# Designing a minibinder against an Orchidvirus exonuclease domain-containing protein

The target is an exonuclease domain-containing protein from Orchidvirus.

Target sequence: MPNYALAVDIETTGLNPIENVVLEVGMIIFDRDTFEEVSDFSAVVVNDVVIEHLNYLEQTAAWIKANWAEAQGKNMDQHIVWDMHVASGLAAHIRSWHEQGYRKDLAQIEQEAIALLKDYNIGKGKQSSPAVGSSVHFDRKFIDLKMPELSTGCFHYRNVDISTVKTLASWWVPEATVKRDEEITPKKSHRVLDDCRDSLAELRFYKDVFFDADFIMGGW

Starting binder sequence: MDELDVAIESVEVYLAFSKDSIDDEAILEFLDEARDGGEITAEDVNDLIRTLIEGGSFQEWLEAFDSR

Backbone model:
Amino acid sequence: MPNYALAVDIETTGLNPIENVVLEVGMIIFDRDTFEEVSDFSAVVVNDVVIEHLNYLEQTAAWIKANWAEAQGKNMDQHIVWDMHVASGLAAHIRSWHEQGYRKDLAQIEQEAIALLKDYNIGKGKQSSPAVGSSVHFDRKFIDLKMPELSTGCFHYRNVDISTVKTLASWWVPEATVKRDEEITPKKSHRVLDDCRDSLAELRFYKDVFFDADFIMGGW
Amino acid sequence: MDELDVAIESVEVYLAFSKDSIDDEAILEFLDEARDGGEITAEDVNDLIRTLIEGGSFQEWLEAFDSR
Repeated sequence: MPNYALAVDIETTGLNPIENVVLEVGMIIFDRDTFEEVSDFSAVVVNDVVIEHLNYLEQTAAWIKANWAEAQGKNMDQHIVWDMHVASGLAAHIRSWHEQGYRKDLAQIEQEAIALLKDYNIGKGKQSSPAVGSSVHFDRKFIDLKMPELSTGCFHYRNVDISTVKTLASWWVPEATVKRDEEITPKKSHRVLDDCRDSLAELRFYKDVFFDADFIMGGW
Repeated sequence: MDELDVAIESVEVYLAFSKDSIDDEAILEFLDEARDGGEITAEDVNDLIRTLIEGGSFQEWLEAFDSR
């Protein structure tokens, strides 16, 4: 029986899923024992709504930079989001495809993701997978609201939040966090598959250091 | 809020949004210690934010910062 789990990452226009939209969706199906990736999926949302949100971010970022003191009194942080999507190339990618006439809506991406997951027997009930990722509650807010068929059809209600394990490591085994930082060099591209792989490298470290089944269970 | 506090808050926003889980504890601990010790300016923190946004390494930035 396959030991598959589903890593997820999204890129958005901001933190609040009501006010913001999804820009990029990434998923990696991996073996939870070996961390072998058996499939991956990524897609960028390209439509007029996304362009409108990117234009708003760009304009707001420019205003924040020109009006720094006033912006800080209003706790406006859109310049950071905009600068990240510029640095990653995601904003330029979306604009270029849109200008060339390409369109891809989030609903289409949702259906493509569901179709892939079906090929790996990830679905409802016992076939559902927790969402694996860093601070993955953030991703789940967007997935649950914006891609409800994917959420209810493929995801278990539980998450595997790598940031929770990170927090526990800092509480109970802080010396391991020094070793983690020495052994892992994240790519930090702010693109979904690279970010998924950064998260999986961290999760693998925690499995290897904290979850020694042979030690605990006598050599299963 | 003074300029240093604002810059540090901006790093916290970056970390929350980027979900930069590997380095985040080290970055926040450094900022707390450097602020308490009077060792860092808003300009330094803004340079760190730019480095992180561009995909740069905190550890490499810190080495350069400490060698000043």

All structures and effects on binding described here come from computation, not from measurement.

1. The first candidate makes the substitutions E9R and D24A in the binder, and predicted affinity stays about level. In helix 1, Arg9 hydrogen-bonds to the target's Asn75 and Gln72 backbone, where Glu9 has no stable partner. In helix 2, Ala24 gives up a salt bridge to target Lys166. Gain and loss may cancel, and the starting sequence remains the working design.

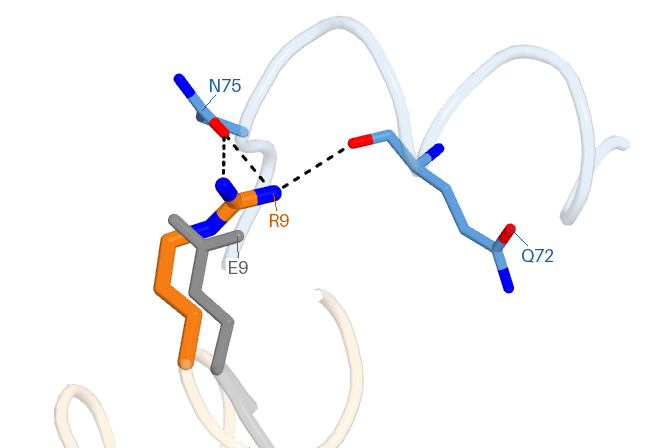
E9R beside target Gln72 and Asn75, with the old side chain in gray, the new one in orange and target residues in blue. Only one of the repeated predictions is pictured each time, with dashes for its possible hydrogen bonds; the discussion ignores those that don't recur across predictions.

2. With D2S and V13F, the binder is predicted to bind better. Loop position 2 makes no lasting contact with either side chain. In helix 1, Phe13 keeps valine's contacts with target Asp77 and Ile80 and also reaches Leu15 and Val81. The larger ring plausibly covers this hydrophobic patch more fully, though a contribution from Ser2 cannot be excluded. Both substitutions enter the working design.

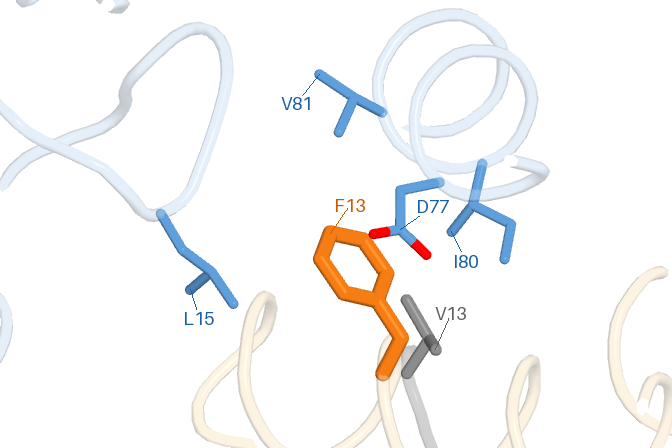
V13F among target Leu15, Asp77, Ile80 and Val81.

3. The pair D24K and E25L comes out behind in the prediction. The binder's Asp24 and Glu25 form salt bridges with target Lys166 and Arg180, respectively, and neither replacement holds a contact. Binder Ser21 also loses its backbone hydrogen bond to Lys166, and Tyr14 its packing against target His190. Removing both acids and adding a positive charge probably suits this basic surface poorly. Neither change is kept.

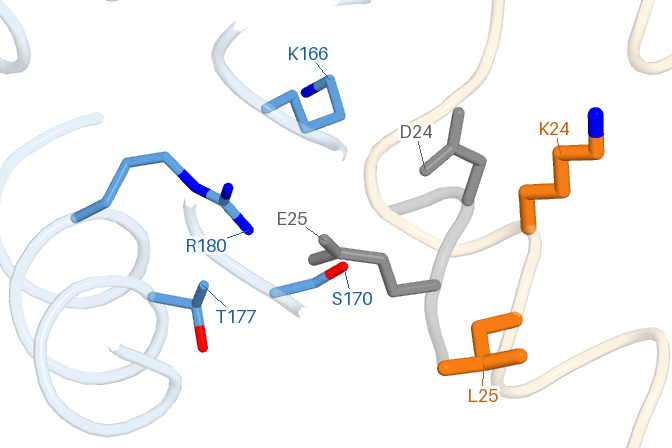
D24K and E25L with target Lys166, Ser170 and Arg180.

4. Combining Y14R with E54Y makes predicted affinity fall sharply. Arg14, in helix 1, lies against target Ile80 and Met84 but lacks tyrosine's packing and hydrogen bond with His190. In helix 3, Tyr54 loses only a glancing contact with target Ala87. Position 14 seems the likelier cause, although the pairing leaves that unproven, and the working design stands.

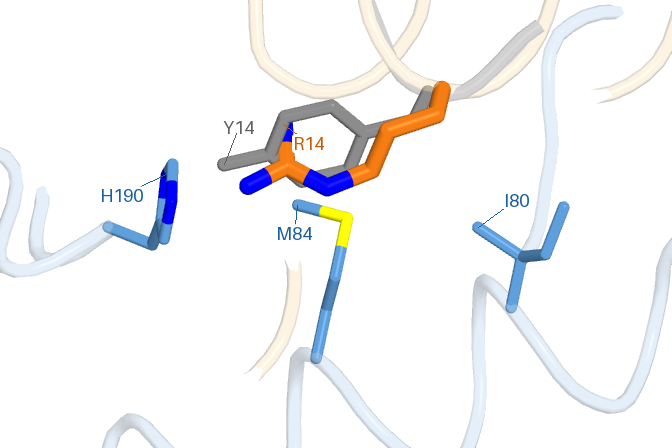
Y14R with target Ile80, Met84 and His190.

5. A candidate carrying F13K and D23Y underperforms in silico and is dropped. Lys13 exchanges the ring's contacts with target Leu15, Asp77, Ile80 and Val81 for a hydrogen bond to Asn75. In helix 2, Tyr23 gives up a salt bridge to target Lys188, instead bonding to the backbone of Asp181 and Ile184 and resting against Pro186. The new contacts apparently do not repay what is lost.

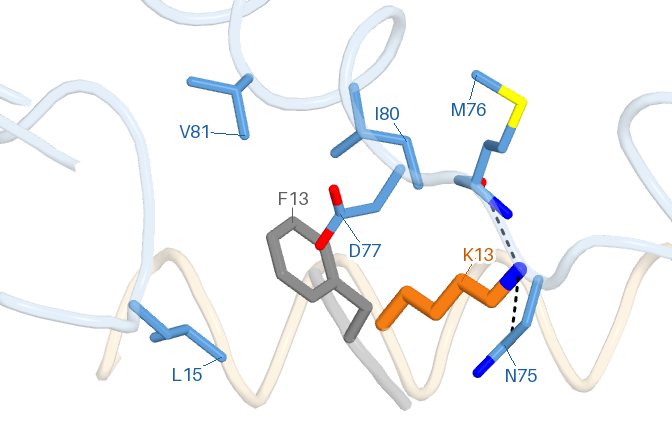
F13K with target Leu15, Asn75, Asp77, Ile80 and Val81.

6. Together, F13V and Y14W are strongly disfavored by the calculation. Returning to valine withdraws the binder from target Leu15 and Val81. Trp14 still meets target Ile80 and His190 and adds Met84, but lacks tyrosine's hydrogen bond to His190. Either loss could matter, so tryptophan cannot be judged separately. The working design keeps Phe13 and Tyr14.

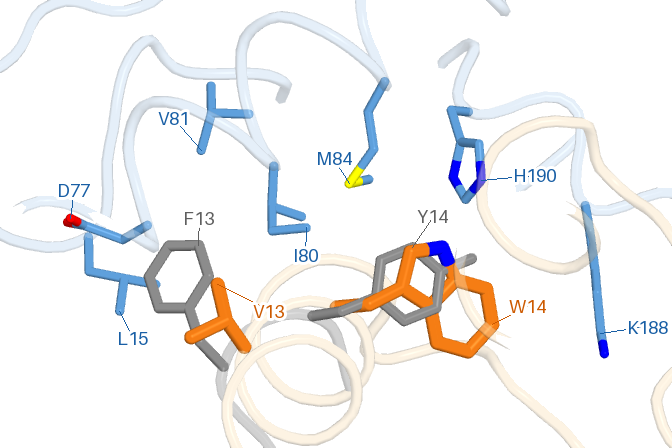
F13V and Y14W with target Leu15, Ile80, Val81, Met84 and His190.

7. On its own, F13L is predicted to bind worse. Leu13 only grazes target Met76, Asp77 and Ile80, and no longer reaches Leu15 or Val81. This single substitution suggests that hydrophobic character is not enough here, and that the patch calls for the reach and broad face of the ring. Phe13 stays.

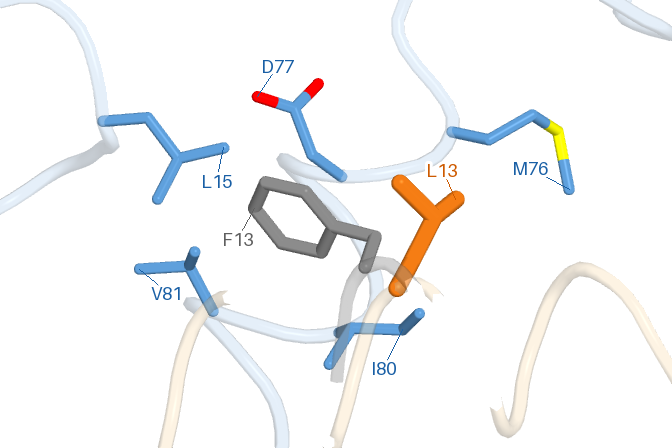
F13L among target Leu15, Met76, Asp77, Ile80 and Val81.

8. The helix 2 substitution I22M leaves the prediction essentially unchanged. Met22 retains packing with target Arg180, Ile184 and Pro186, swaps Glu202 for Asp181, and loses a backbone hydrogen bond to Arg180. The salt bridges of binder Asp23 and Glu25 also disappear, as does the contact of binder Ile53 with target Met84. The contacts do not explain why this costs so little. The candidate is not adopted.

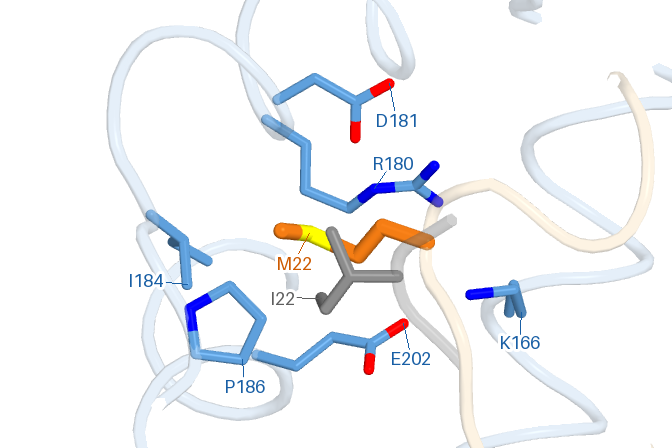
I22M with target Arg180, Asp181, Ile184, Pro186 and Glu202.

9. When S18M accompanies E54Q, predicted affinity falls. At the end of helix 1, Met18 presses against target His190, which serine only brushes, and binder Tyr14 loses its hydrogen bond to that histidine. Gln54 skims target Ala87 just as glutamate does. The bulkier residue at 18 may disturb Tyr14, though the lost charge at 54 could also count. Both are set aside.

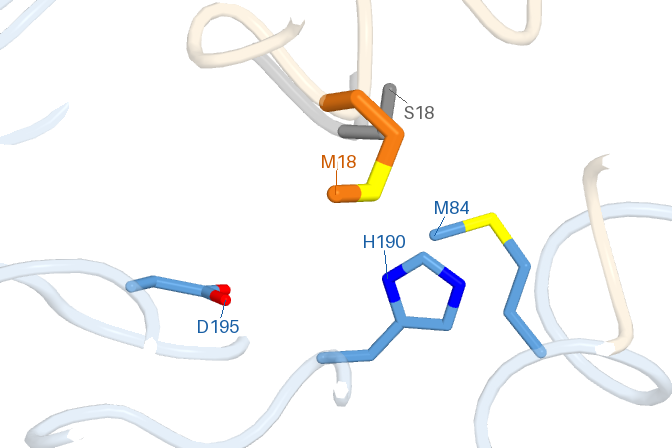
S18M near target Met84, His190 and Asp195.

10. The F17R candidate comes out far behind in the prediction. Phe17, in helix 1, nestles among target Gly14, Leu15, Val81 and Met84, whereas arginine keeps only Leu15 and Met84. A new contact between binder Val6 and target Trp68 does not compensate. A flexible, charged side chain probably fills this largely nonpolar pocket poorly and is costly to bury, so Phe17 is retained.

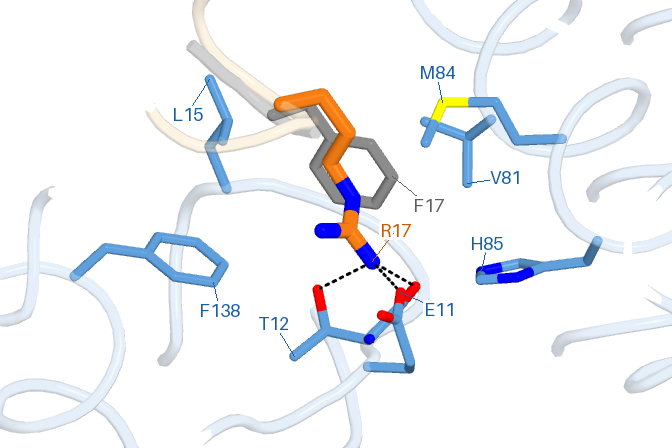
F17R with target Leu15, Val81, Met84 and His85.

11. With K19H, in the loop after helix 1, the binder performs about the same in silico. Histidine gives up lysine's salt bridges to target Asp9 and Asp139, stays against Ser135 and Phe138, and hydrogen-bonds to the Ser134 backbone. New hydrogen bonds also link binder Asp20 to target His190 and binder Ile22 to target Lys166. These may offset the lost charge pairing. The working design keeps Lys19.

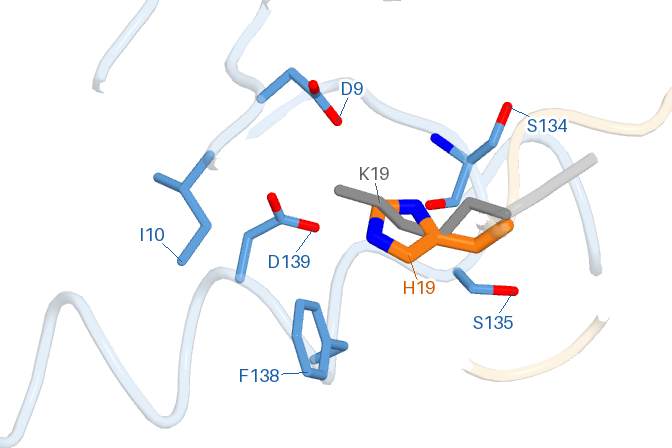
K19H with target Asp9, Ser134, Ser135, Phe138 and Asp139.

12. E25D is neither favored nor disfavored by the calculation. The shorter acid loses glutamate's salt bridge to target Arg180 and makes only faint contact with Lys166 and Ser170. That bridge therefore seems dispensable, at least while binder positions 24 and 25 both remain negative, unlike in candidate 3. Glu25 stays in place.

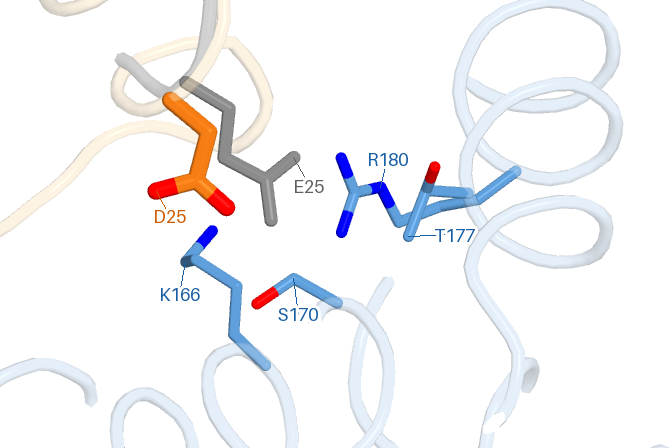
E25D beside target Lys166, Ser170 and Arg180.

13. Near the start of helix 1, E3N underperforms in silico and is not kept. Asn3 sits more firmly against target Gln72 than glutamate does, while binder Ile53 loses its contact with target Met84. The local contacts offer no clear explanation, although the distant loss or the removed charge might contribute.

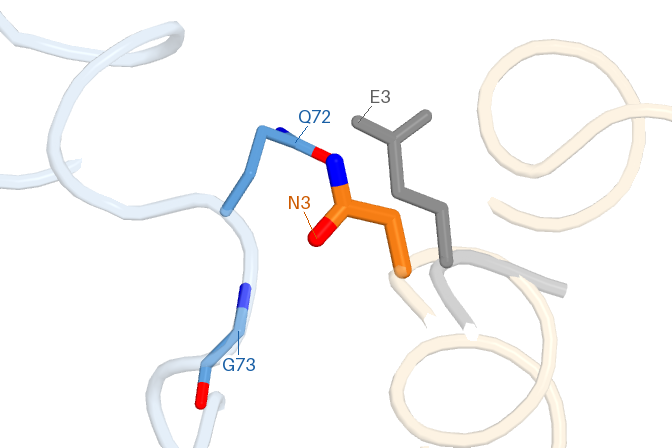
E3N next to target Gln72 and Gly73.

14. Pairing S10R with F17Y yields about the same predicted affinity. In helix 1, Arg10 lies along target Trp68 and Ile80, where serine makes only marginal contacts. Tyr17 preserves the ring's packing and adds hydrogen bonds to target His85 and the Thr12 backbone. The pocket appears to tolerate tyrosine, and the cost of stripping water from the new polar groups may absorb any gain. The working design is unchanged.

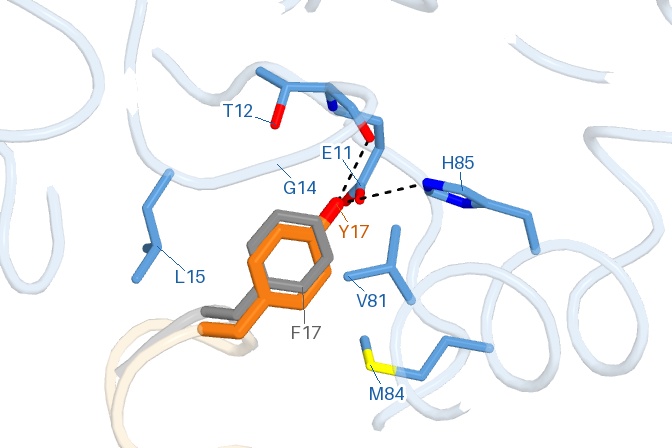
F17Y among target Thr12, Gly14, Leu15, Val81, Met84 and His85.

15. With V6R, predicted affinity rises. Val6, in helix 1, hardly reaches target Gln72 and Met76, but arginine rests against both and against Trp68, whose backbone it hydrogen-bonds. Binder Ile22 also gains a backbone hydrogen bond to target Lys166. A long side chain with a hydrogen-donating tip seems to span a gap that valine cannot. Arg6 joins the working design.

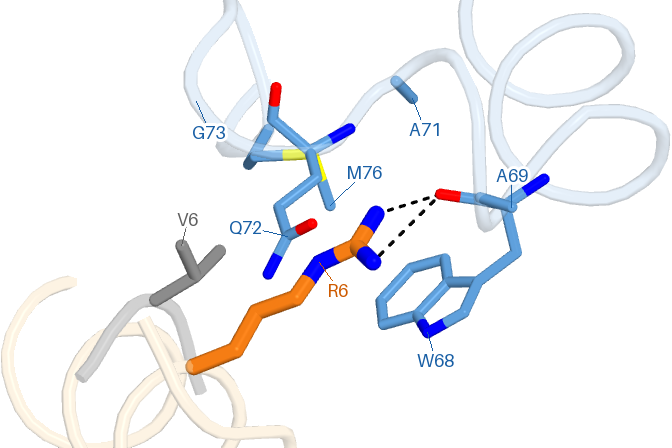
V6R with target Trp68, Gln72 and Met76.

16. A candidate with E25D and E54H comes out level in the prediction. Asp25 trades glutamate's links to target Ser170 and Arg180 for a salt bridge to Lys166, which binder Ser21 now also contacts. His54 settles against target Ala87. The basic patch again appears to accept either acid, and the added helix 3 contact brings no evident benefit. Neither substitution is carried forward.

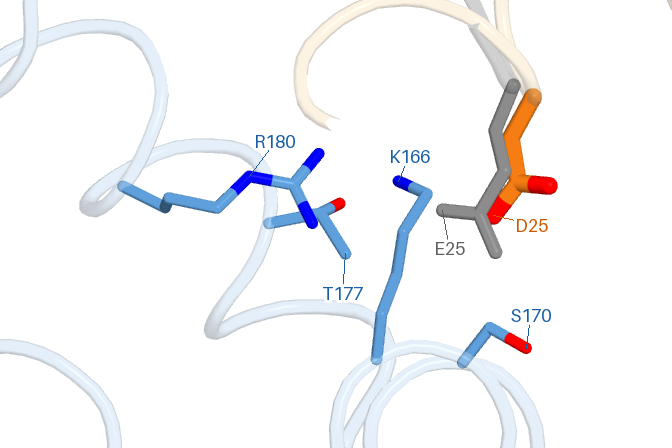
E25D with target Lys166, Ser170, Thr177 and Arg180.

17. I22M, now made in a binder containing Arg6, is favored by the calculation and enters the working design. Unlike in candidate 8, Met22 keeps the backbone hydrogen bond to target Arg180 and the contact with Glu202. It stays against Ile184 and Pro186 and adds packing with Arg180, though the bond to Lys166 goes. Meanwhile, binder Arg6 leaves target Trp68 to hydrogen-bond with Gln72 and Asn75, and binder Tyr14 loses its bond to target His190. The benefit may come from a shift across the whole interface, which would explain why it depends on the surrounding sequence.

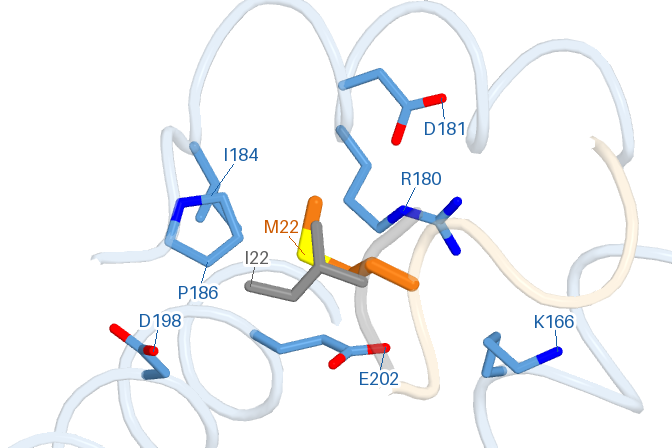
I22M with target Lys166, Arg180, Ile184, Pro186 and Glu202.

18. The A16R candidate is predicted to bind worse and is discarded. In helix 1, Ala16 lightly touches target Leu15 and Phe138, while arginine leans on Leu15 alone. Binder Tyr14 regains its hydrogen bond to target His190, but binder Ser10 loses its bond to target Asp77. A large, charged residue is probably a poor match for these hydrophobic neighbors.

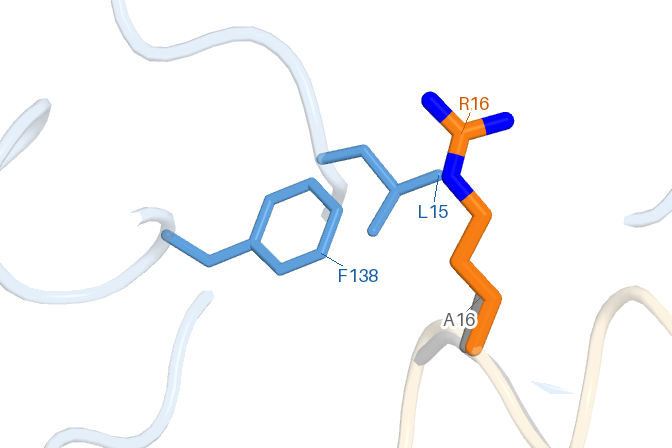
A16R beside target Leu15 and Phe138.

The best design overall is candidate 17, which carries D2S, V6R, V13F and I22M. It is predicted to bind far better than the starting design, and its interface is modelled with confidence.

Final binder sequence: MSELDRAIESVEFYLAFSKDSMDDEAILEFLDEARDGGEITAEDVNDLIRTLIEGGSFQEWLEAFDSR

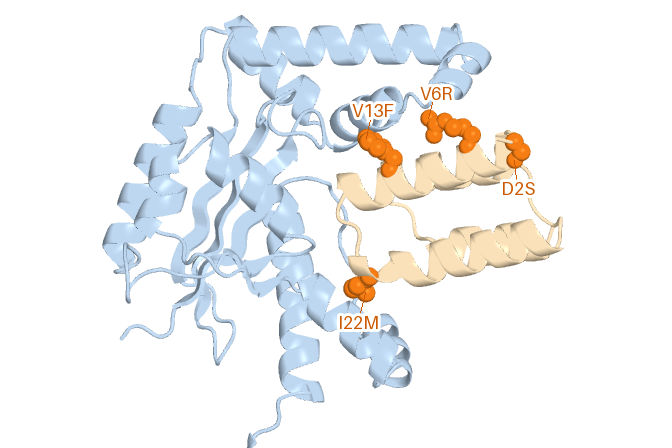
The final complex, with the target in pale blue, the binder in pale orange and the side chains changed by D2S, V6R, V13F and I22M as orange spheres.

Against this target, the predictions favor an aromatic face on binder helix 1. Phe13 and Phe17 cover the hydrophobic surface around target Leu15, Ile80, Val81 and Met84, supported by binder Ile49 and Ile53 from helix 3. Tyr14 also seems worth keeping, although it is only ever replaced alongside another residue and its hydrogen bond is absent from the final model. Position 6 does better with arginine, a long hydrogen-bond donor that reaches the target from Gln72 to Asp77.

Along the binder's loop and helix 2, the predictions favor complementary charge: Asp20 and Asp23 facing target Lys188, and acids at 24 and 25 near target Lys166. Position 19 accepts lysine or histidine, and position 25 either acid. Position 22 suits a hydrophobic side chain against target Ile184 and Pro186, with methionine ahead only once Arg6 is present.

The calculations argue against leucine at 13, arginine at 16 or 17 and, for unclear reasons, asparagine at 3. Paired substitutions also caution against lysine at 13, bulk at 18 and removing the acids at 24 and 25 together.